# A nanobody against a plasmid stabilisation protein

The target is a plasmid stabilisation system protein from Bacillota, or possibly one domain of it: MEVKYSKAALKFLAKSDKATVNRIRIGIEGLKINPPKGDIKLMQGFDDGRQRLRIGKYRIIFKRLLDGTYEIIYIMDIGSRGDIYK

The starting binder is a 118-residue nanobody: QVQLVEYGGGSVQAGGYLRLSCVASGSISRFYLMGWYRQAPGKERELVASITRDGTANYADSVKGRFTISRDNAKNTVYLQMNSLKPEDTAVYYCAAGRSRYVWGLYWGQGTQVTVSS

Computed backbone of the complex, before any changes:
């Protein structure tokens, strides 16, 4: 099984402090547990299966794919509610 | 709203057999792809079998020829027949569902323990 990150997700992590990156990584590890652990919801209004994992004020948008029997967890985006203040 | 529940786990001797069932609270016909994972302590989860709505099955090499997945859409149930069980098949087994291999893992069961003693 593999976790892949979009360019937007990598950019968010690159500008985040070490404590934030660690907190997000721990939350993403919960997606590898059976059943997946965390505050997870299927996002309404999309047909591509994207889901949201909430980690405090952070939101992780992700989806799952199969390549044969090989699972890929794709991190599509990472955002913060704090960004709304702009 | 849709719940998946696994049944049929237990303890058996090596060379034995078990049949797992995954019962859905709603129609499974909307899920093109369903499958069985297993996870042993300290190991990554493994998708051991998957089945399409029209009955096309796929198997991991580790279980091919020993496990058979089947699906009864009218009963909202997916089965895993496990034959020639080995101690390395010991794990918690989980049912999962999605719309396709590109839209996967939308619903998950809570798991059922399978223990194979030598």

The site spans the target's strand residues Gln51, Lys63 to Leu66 and Glu71, an acidic loop carrying Asp47 and Asp48, and the stretch from Leu31 to Pro36. Numbering runs sequentially along each chain, with no antibody scheme. All structures and outcomes here are computed predictions, untested by experiment.

Each variant is built on the current lead, the best design so far, and compared with it.

## CDR3 against the target's strands

Problem: Would G105T be worth keeping for predicted binding?

Solution: No, modelled binding declines sharply. The binder's Gly105 makes a backbone hydrogen bond to the target's Gln51, and with threonine there is no reliable placement for the nanobody. This spot may need glycine's small size or backbone flexibility.

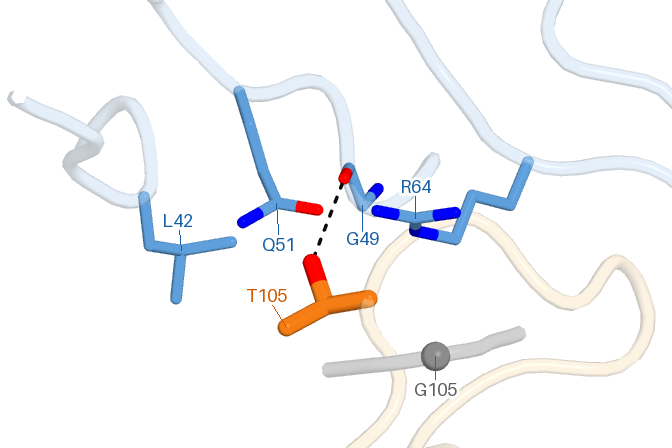
G105T near target Gln51 and Arg64, with the old residue gray, the new one orange and the target's residues blue. Only one of the repeated predictions is pictured each time, with dashes for its possible hydrogen bonds; only those that persist from model to model count as bonds in the text.

Problem: With Y102D and G105E, is predicted binding tightened or loosened?

Solution: Loosened, by the look of the prediction. The lead's Tyr102 and Gly105 make backbone hydrogen bonds to target Lys63 and Gln51 respectively. With two acidic replacements the pose is uncertain, and neither can be blamed alone.

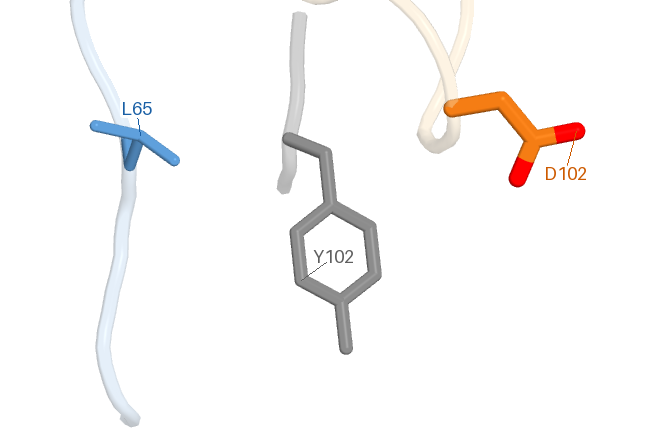
Y102D beside target Leu65, overlaid on the lead's pose.

Problem: Is the variant with V103T and G105F predicted to bind more strongly?

Solution: No, it is expected to bind far more weakly. Binder Val103 rests against target Asp48 in the lead, but the variant has no dependable pose. Threonine is about valine's size, so the bulky ring replacing glycine seems the likelier cause.

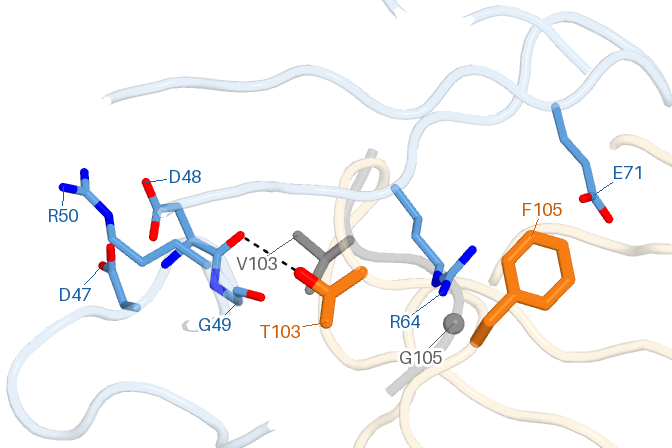
V103T and G105F with target Asp47, Asp48, Gly49 and Arg64.

Problem: Before R99K and G105V go on the order sheet, do they hurt predicted binding?

Solution: Yes, computed binding suffers badly. Binder Arg99 donates a hydrogen bond to the backbone of target Asp47. Lysine keeps its charge, while valine adds a branched side chain at 105, and together they leave the complex poorly defined.

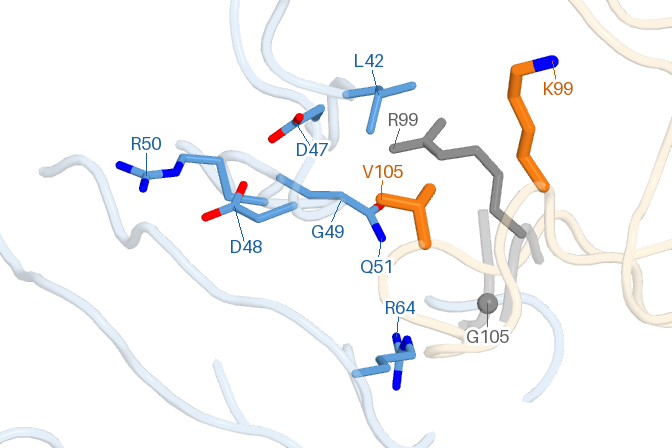
R99K and G105V near target Asp47 and Gln51, overlaid on the lead's pose.

Problem: Are V103L and G105F likely to hurt the interaction?

Solution: Yes, the predicted damage is large. Both mutations add bulk where the binder meets target Asp48 and Gln51, and no convincing pose emerges. Crowding is plausible, though this pair cannot show which position matters more.

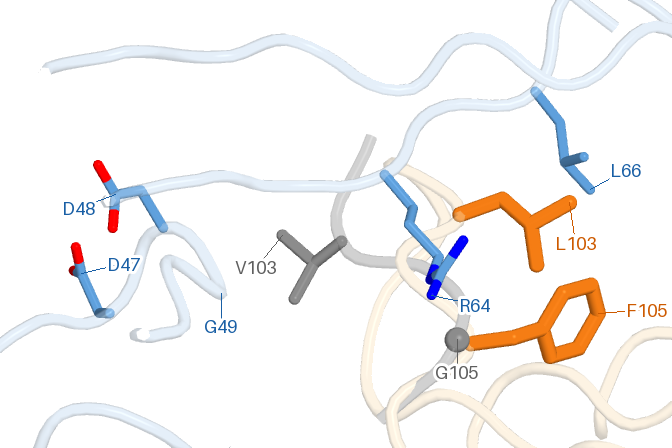
V103L and G105F near target Asp48 and Arg64, superimposed on the lead's pose.

Problem: True or false: G105S with L106F would boost predicted affinity.

Solution: False; computed affinity falls steeply. Binder Leu106 only grazes target Leu42, Gly49 and Gln51, and the variant cannot be placed with confidence. Even serine may be too much at 105, but the new ring at 106 could also be responsible.

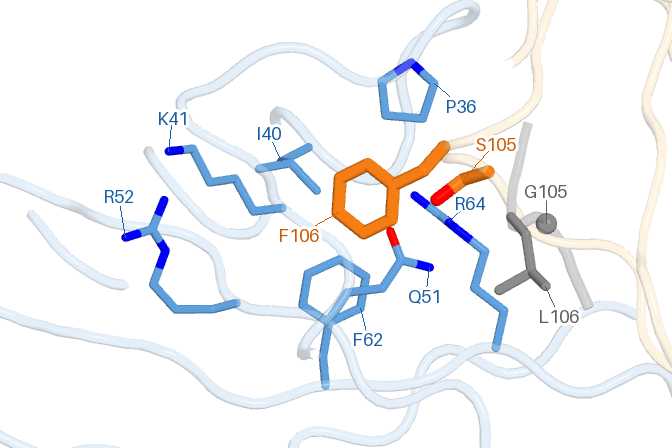
G105S and L106F near target Gln51, Phe62 and Arg64, overlaid on the lead's pose.

Problem: If V103N were adopted, would it be worth keeping?

Solution: Not especially; predicted binding barely changes. Asparagine keeps the contact with target Asp48, reaches Gly49 and hydrogen bonds to its backbone. Meanwhile, binder Tyr102 loses its bond to target Lys63, perhaps cancelling the gain. The lead keeps valine.

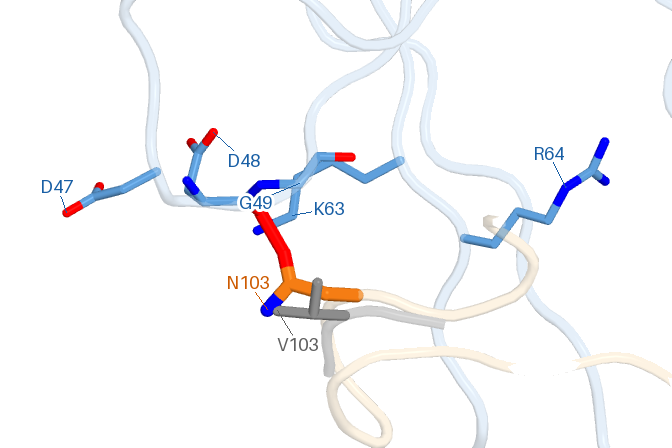
V103N with target Asp48, Gly49 and Lys63.

Problem: Does L106Y tighten or loosen modelled binding?

Solution: It loosens it greatly in the prediction. Although leucine only brushes the target around Leu42, tyrosine leaves the binding mode unresolved. A position with little contact may still lack room for a rigid aromatic ring.

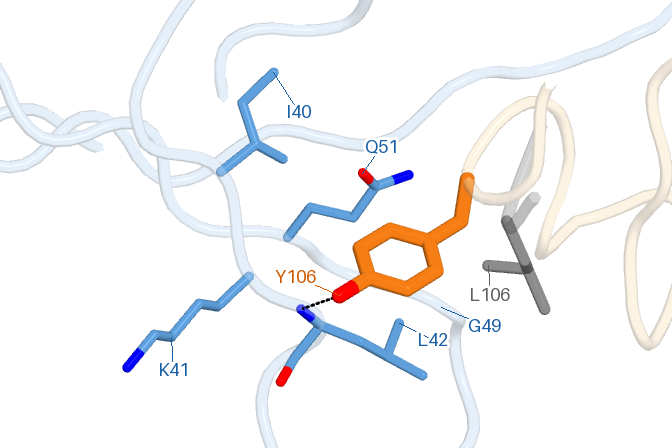
L106Y with target Leu42, Gly49 and Gln51.

Problem: Is the W104Y variant predicted to bind more strongly?

Solution: No, its computed binding is much weaker. Binder Trp104 shares a backbone hydrogen bond with target Arg64 and lies against Arg64 and Leu66. Tyrosine yields no trustworthy pose, suggesting that its smaller ring cannot replace tryptophan's broad surface.

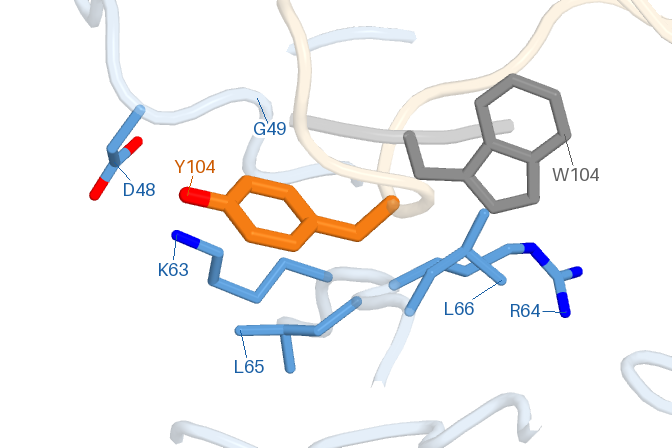
W104Y near target Arg64 and Leu66, laid onto the lead's pose.

## CDR2 and CDR1 near target Leu66 and Gly68

Problem: Before we order S50H with T56S, does the pair hurt predicted binding?

Solution: No, it is actually predicted to help. Neither original residue touches the target consistently. The longer His50 reaches the backbone of target Gly68 with a hydrogen bond, while Ser56 makes no lasting contact. Histidine's contribution is plausible but not isolated, and both mutations enter the current lead.

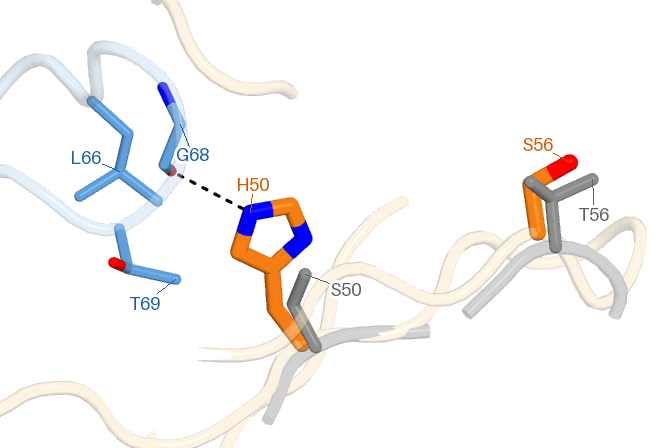
S50H and T56S with target Leu66, Gly68 and Thr69.

Problem: Is L33D likely to harm the interaction?

Solution: No, the prediction says it should help. Binder Leu33 skims target Leu66, whereas Asp33 has no persistent target contact. Binder His50 now trades its bond to Gly68 for packing against Leu66. The effect may be indirect, since these contacts do not clearly explain it. L33D is carried forward.

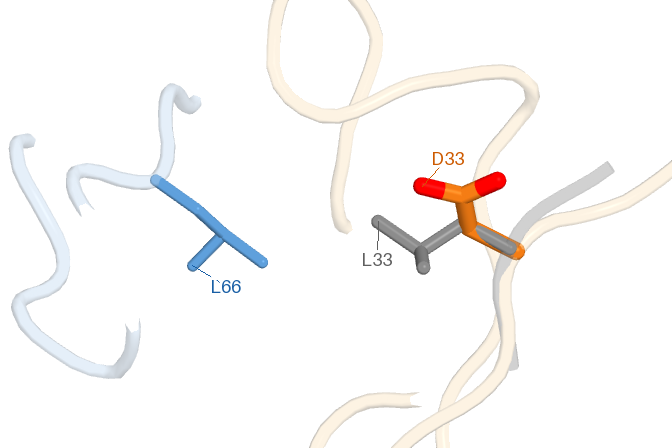
L33D shown with target Leu66.

## Across CDR2 and CDR3

Problem: True or false: N58Q with R101E would raise predicted affinity.

Solution: False; modelled affinity goes down. Binder Asn58 sits against target Gly68, while glutamine only brushes Gly68 and Thr69. Binder Glu101 keeps the backbone bond to target Leu66 and adds packing there. The looser contact at 58 or the charge reversal at 101 might account for the decline.

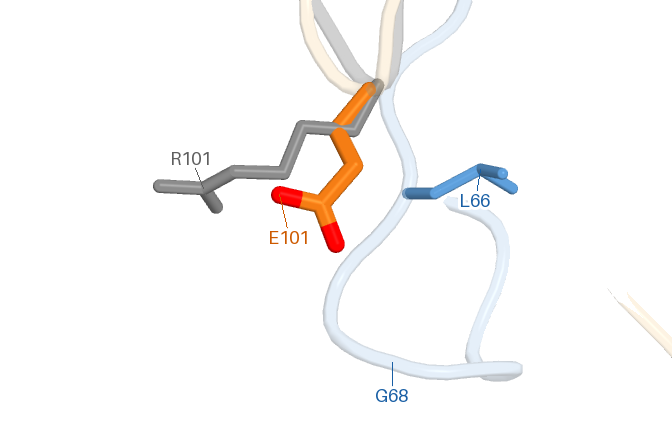
R101E with target Leu66 and Gly68.

Problem: Would L106M be worth adopting?

Solution: No, predicted binding declines. Flexible methionine settles against target Leu42, which leucine hardly reaches, and binder Arg101 gains packing with target Leu66. These added contacts do not explain the loss.

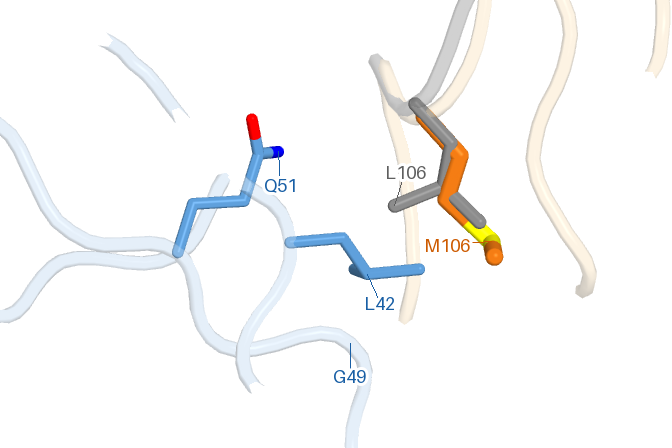
L106M with target Leu42, Gly49 and Gln51.

Problem: With H50T and W104K, is computed binding tighter or looser?

Solution: Far looser, according to the prediction. Binder His50 and Trp104 both lean on target Leu66, and without them no clear pose forms. Lysine would also bring positive charge near target Arg64, a possible penalty that this pair does not isolate.

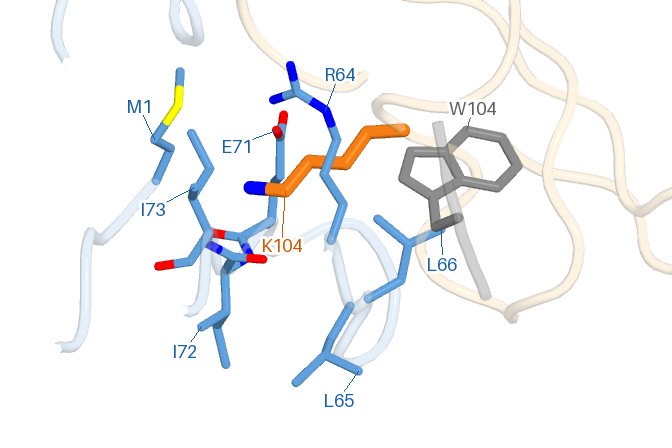
W104K near target Arg64, Leu66 and Glu71, overlaid on the lead's pose.

Problem: Is the variant with R101G and L106Y predicted to bind more strongly?

Solution: No, expected binding is far weaker. The lead's Arg101 pairs backbone to backbone with target Leu66, but the variant's placement is uncertain. L106Y alone is very damaging in the starting design, so this says little about glycine at 101.

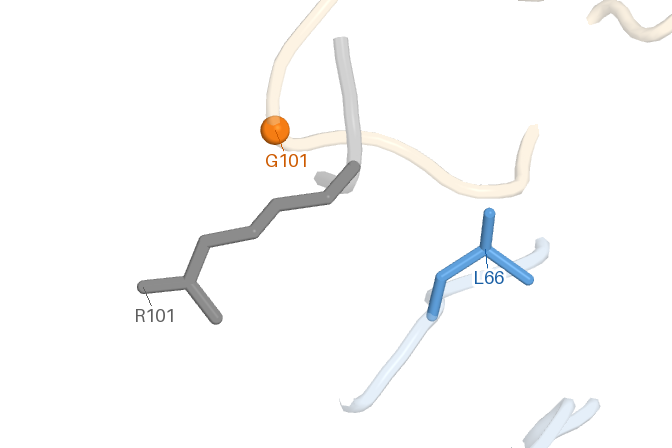
R101G beside target Leu66, laid onto the lead's pose.

Problem: Before ordering G105R with L106V, should we expect binding to suffer?

Solution: Yes, predicted binding suffers severely. Both positions lie by target Gln51 in the lead, and the variant finds no reliable arrangement. That fits a need for glycine at 105, although valine may contribute.

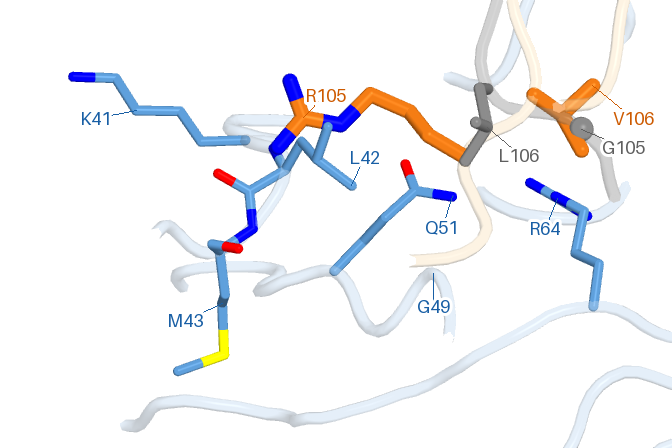
G105R and L106V near target Leu42, Gln51 and Arg64, superimposed on the lead's pose.

Problem: Are N58R and V103K likely to hurt the interaction?

Solution: No, they are predicted to help. Where valine contacts only target Asp48, Lys103 lies along Asp47, Asp48 and Gly49, forming a salt bridge with Asp47 and a hydrogen bond to its backbone. Binder Arg58 exchanges asparagine's packing at target Gly68 for glancing contact with Gly68 and Thr69. Charge pairing is a likely contributor, and both mutations join the current lead.

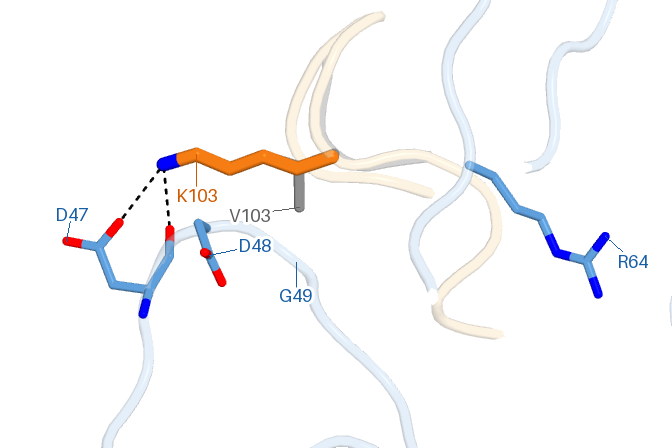
V103K with target Asp47, Asp48 and Gly49.

Problem: True or false: K103L would boost predicted affinity.

Solution: False; computed affinity drops sharply. Leucine still touches target Asp48 and Gly49 but loses the interactions with Asp47, and binder Tyr102 loses its bond to target Lys63. That bond also disappears in the neutral V103N variant, so lysine's hold on Asp47 is probably the larger loss. The lead keeps lysine.

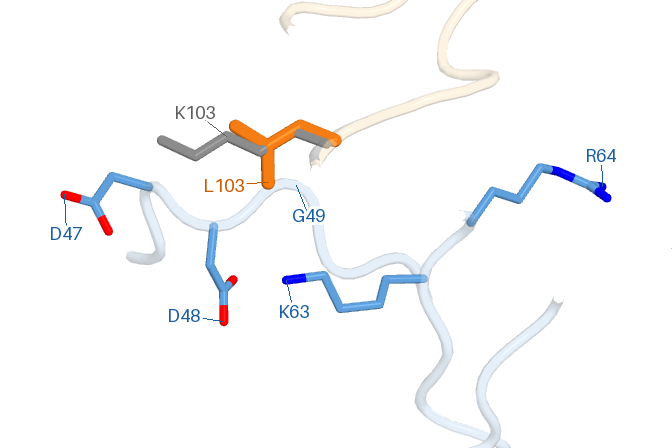
K103L with target Asp47, Asp48, Gly49 and Lys63.

## The interface as a whole

The best design carries L33D, S50H, T56S, N58R and V103K: QVQLVEYGGGSVQAGGYLRLSCVASGSISRFYDMGWYRQAPGKERELVAHITRDGSARYADSVKGRFTISRDNAKNTVYLQMNSLKPEDTAVYYCAAGRSRYKWGLYWGQGTQVTVSS

It is predicted to bind far better than the starting design, with moderate confidence in the modelled interface.

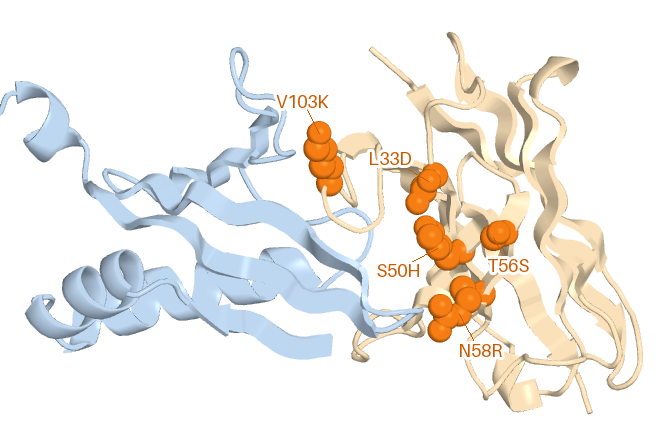
The final complex, with the target pale blue, the binder pale orange and the side chains that differ from the start as orange spheres.

The predictions favor a binder whose CDR3 makes backbone hydrogen bonds to the target's strands, supported by the framework. Binder Tyr37 and Arg45 engage target Glu71, while binder Tyr94 and Trp108 cover target Asn34 to Pro36. No variant tests these framework positions.

Within CDR3, they favor positively charged lysine at 103, facing the acidic loop, and broad tryptophan at 104, against target Arg64 and Leu66. Glycine looks safest at 105, where every variant with a replacement fares worse, though only threonine is tested alone. Leucine is preferred at 106 over tyrosine or methionine. Outside CDR3, binder His50 rests against target Leu66, and Asp33 helps without steady contact. The separate value of the binder's Ser56 and Arg58 is unknown.

The predictions argue against adding a side chain at 105, shrinking the ring at 104, putting an aromatic residue at 106, or exchanging the charge at 103 for a hydrophobic side chain.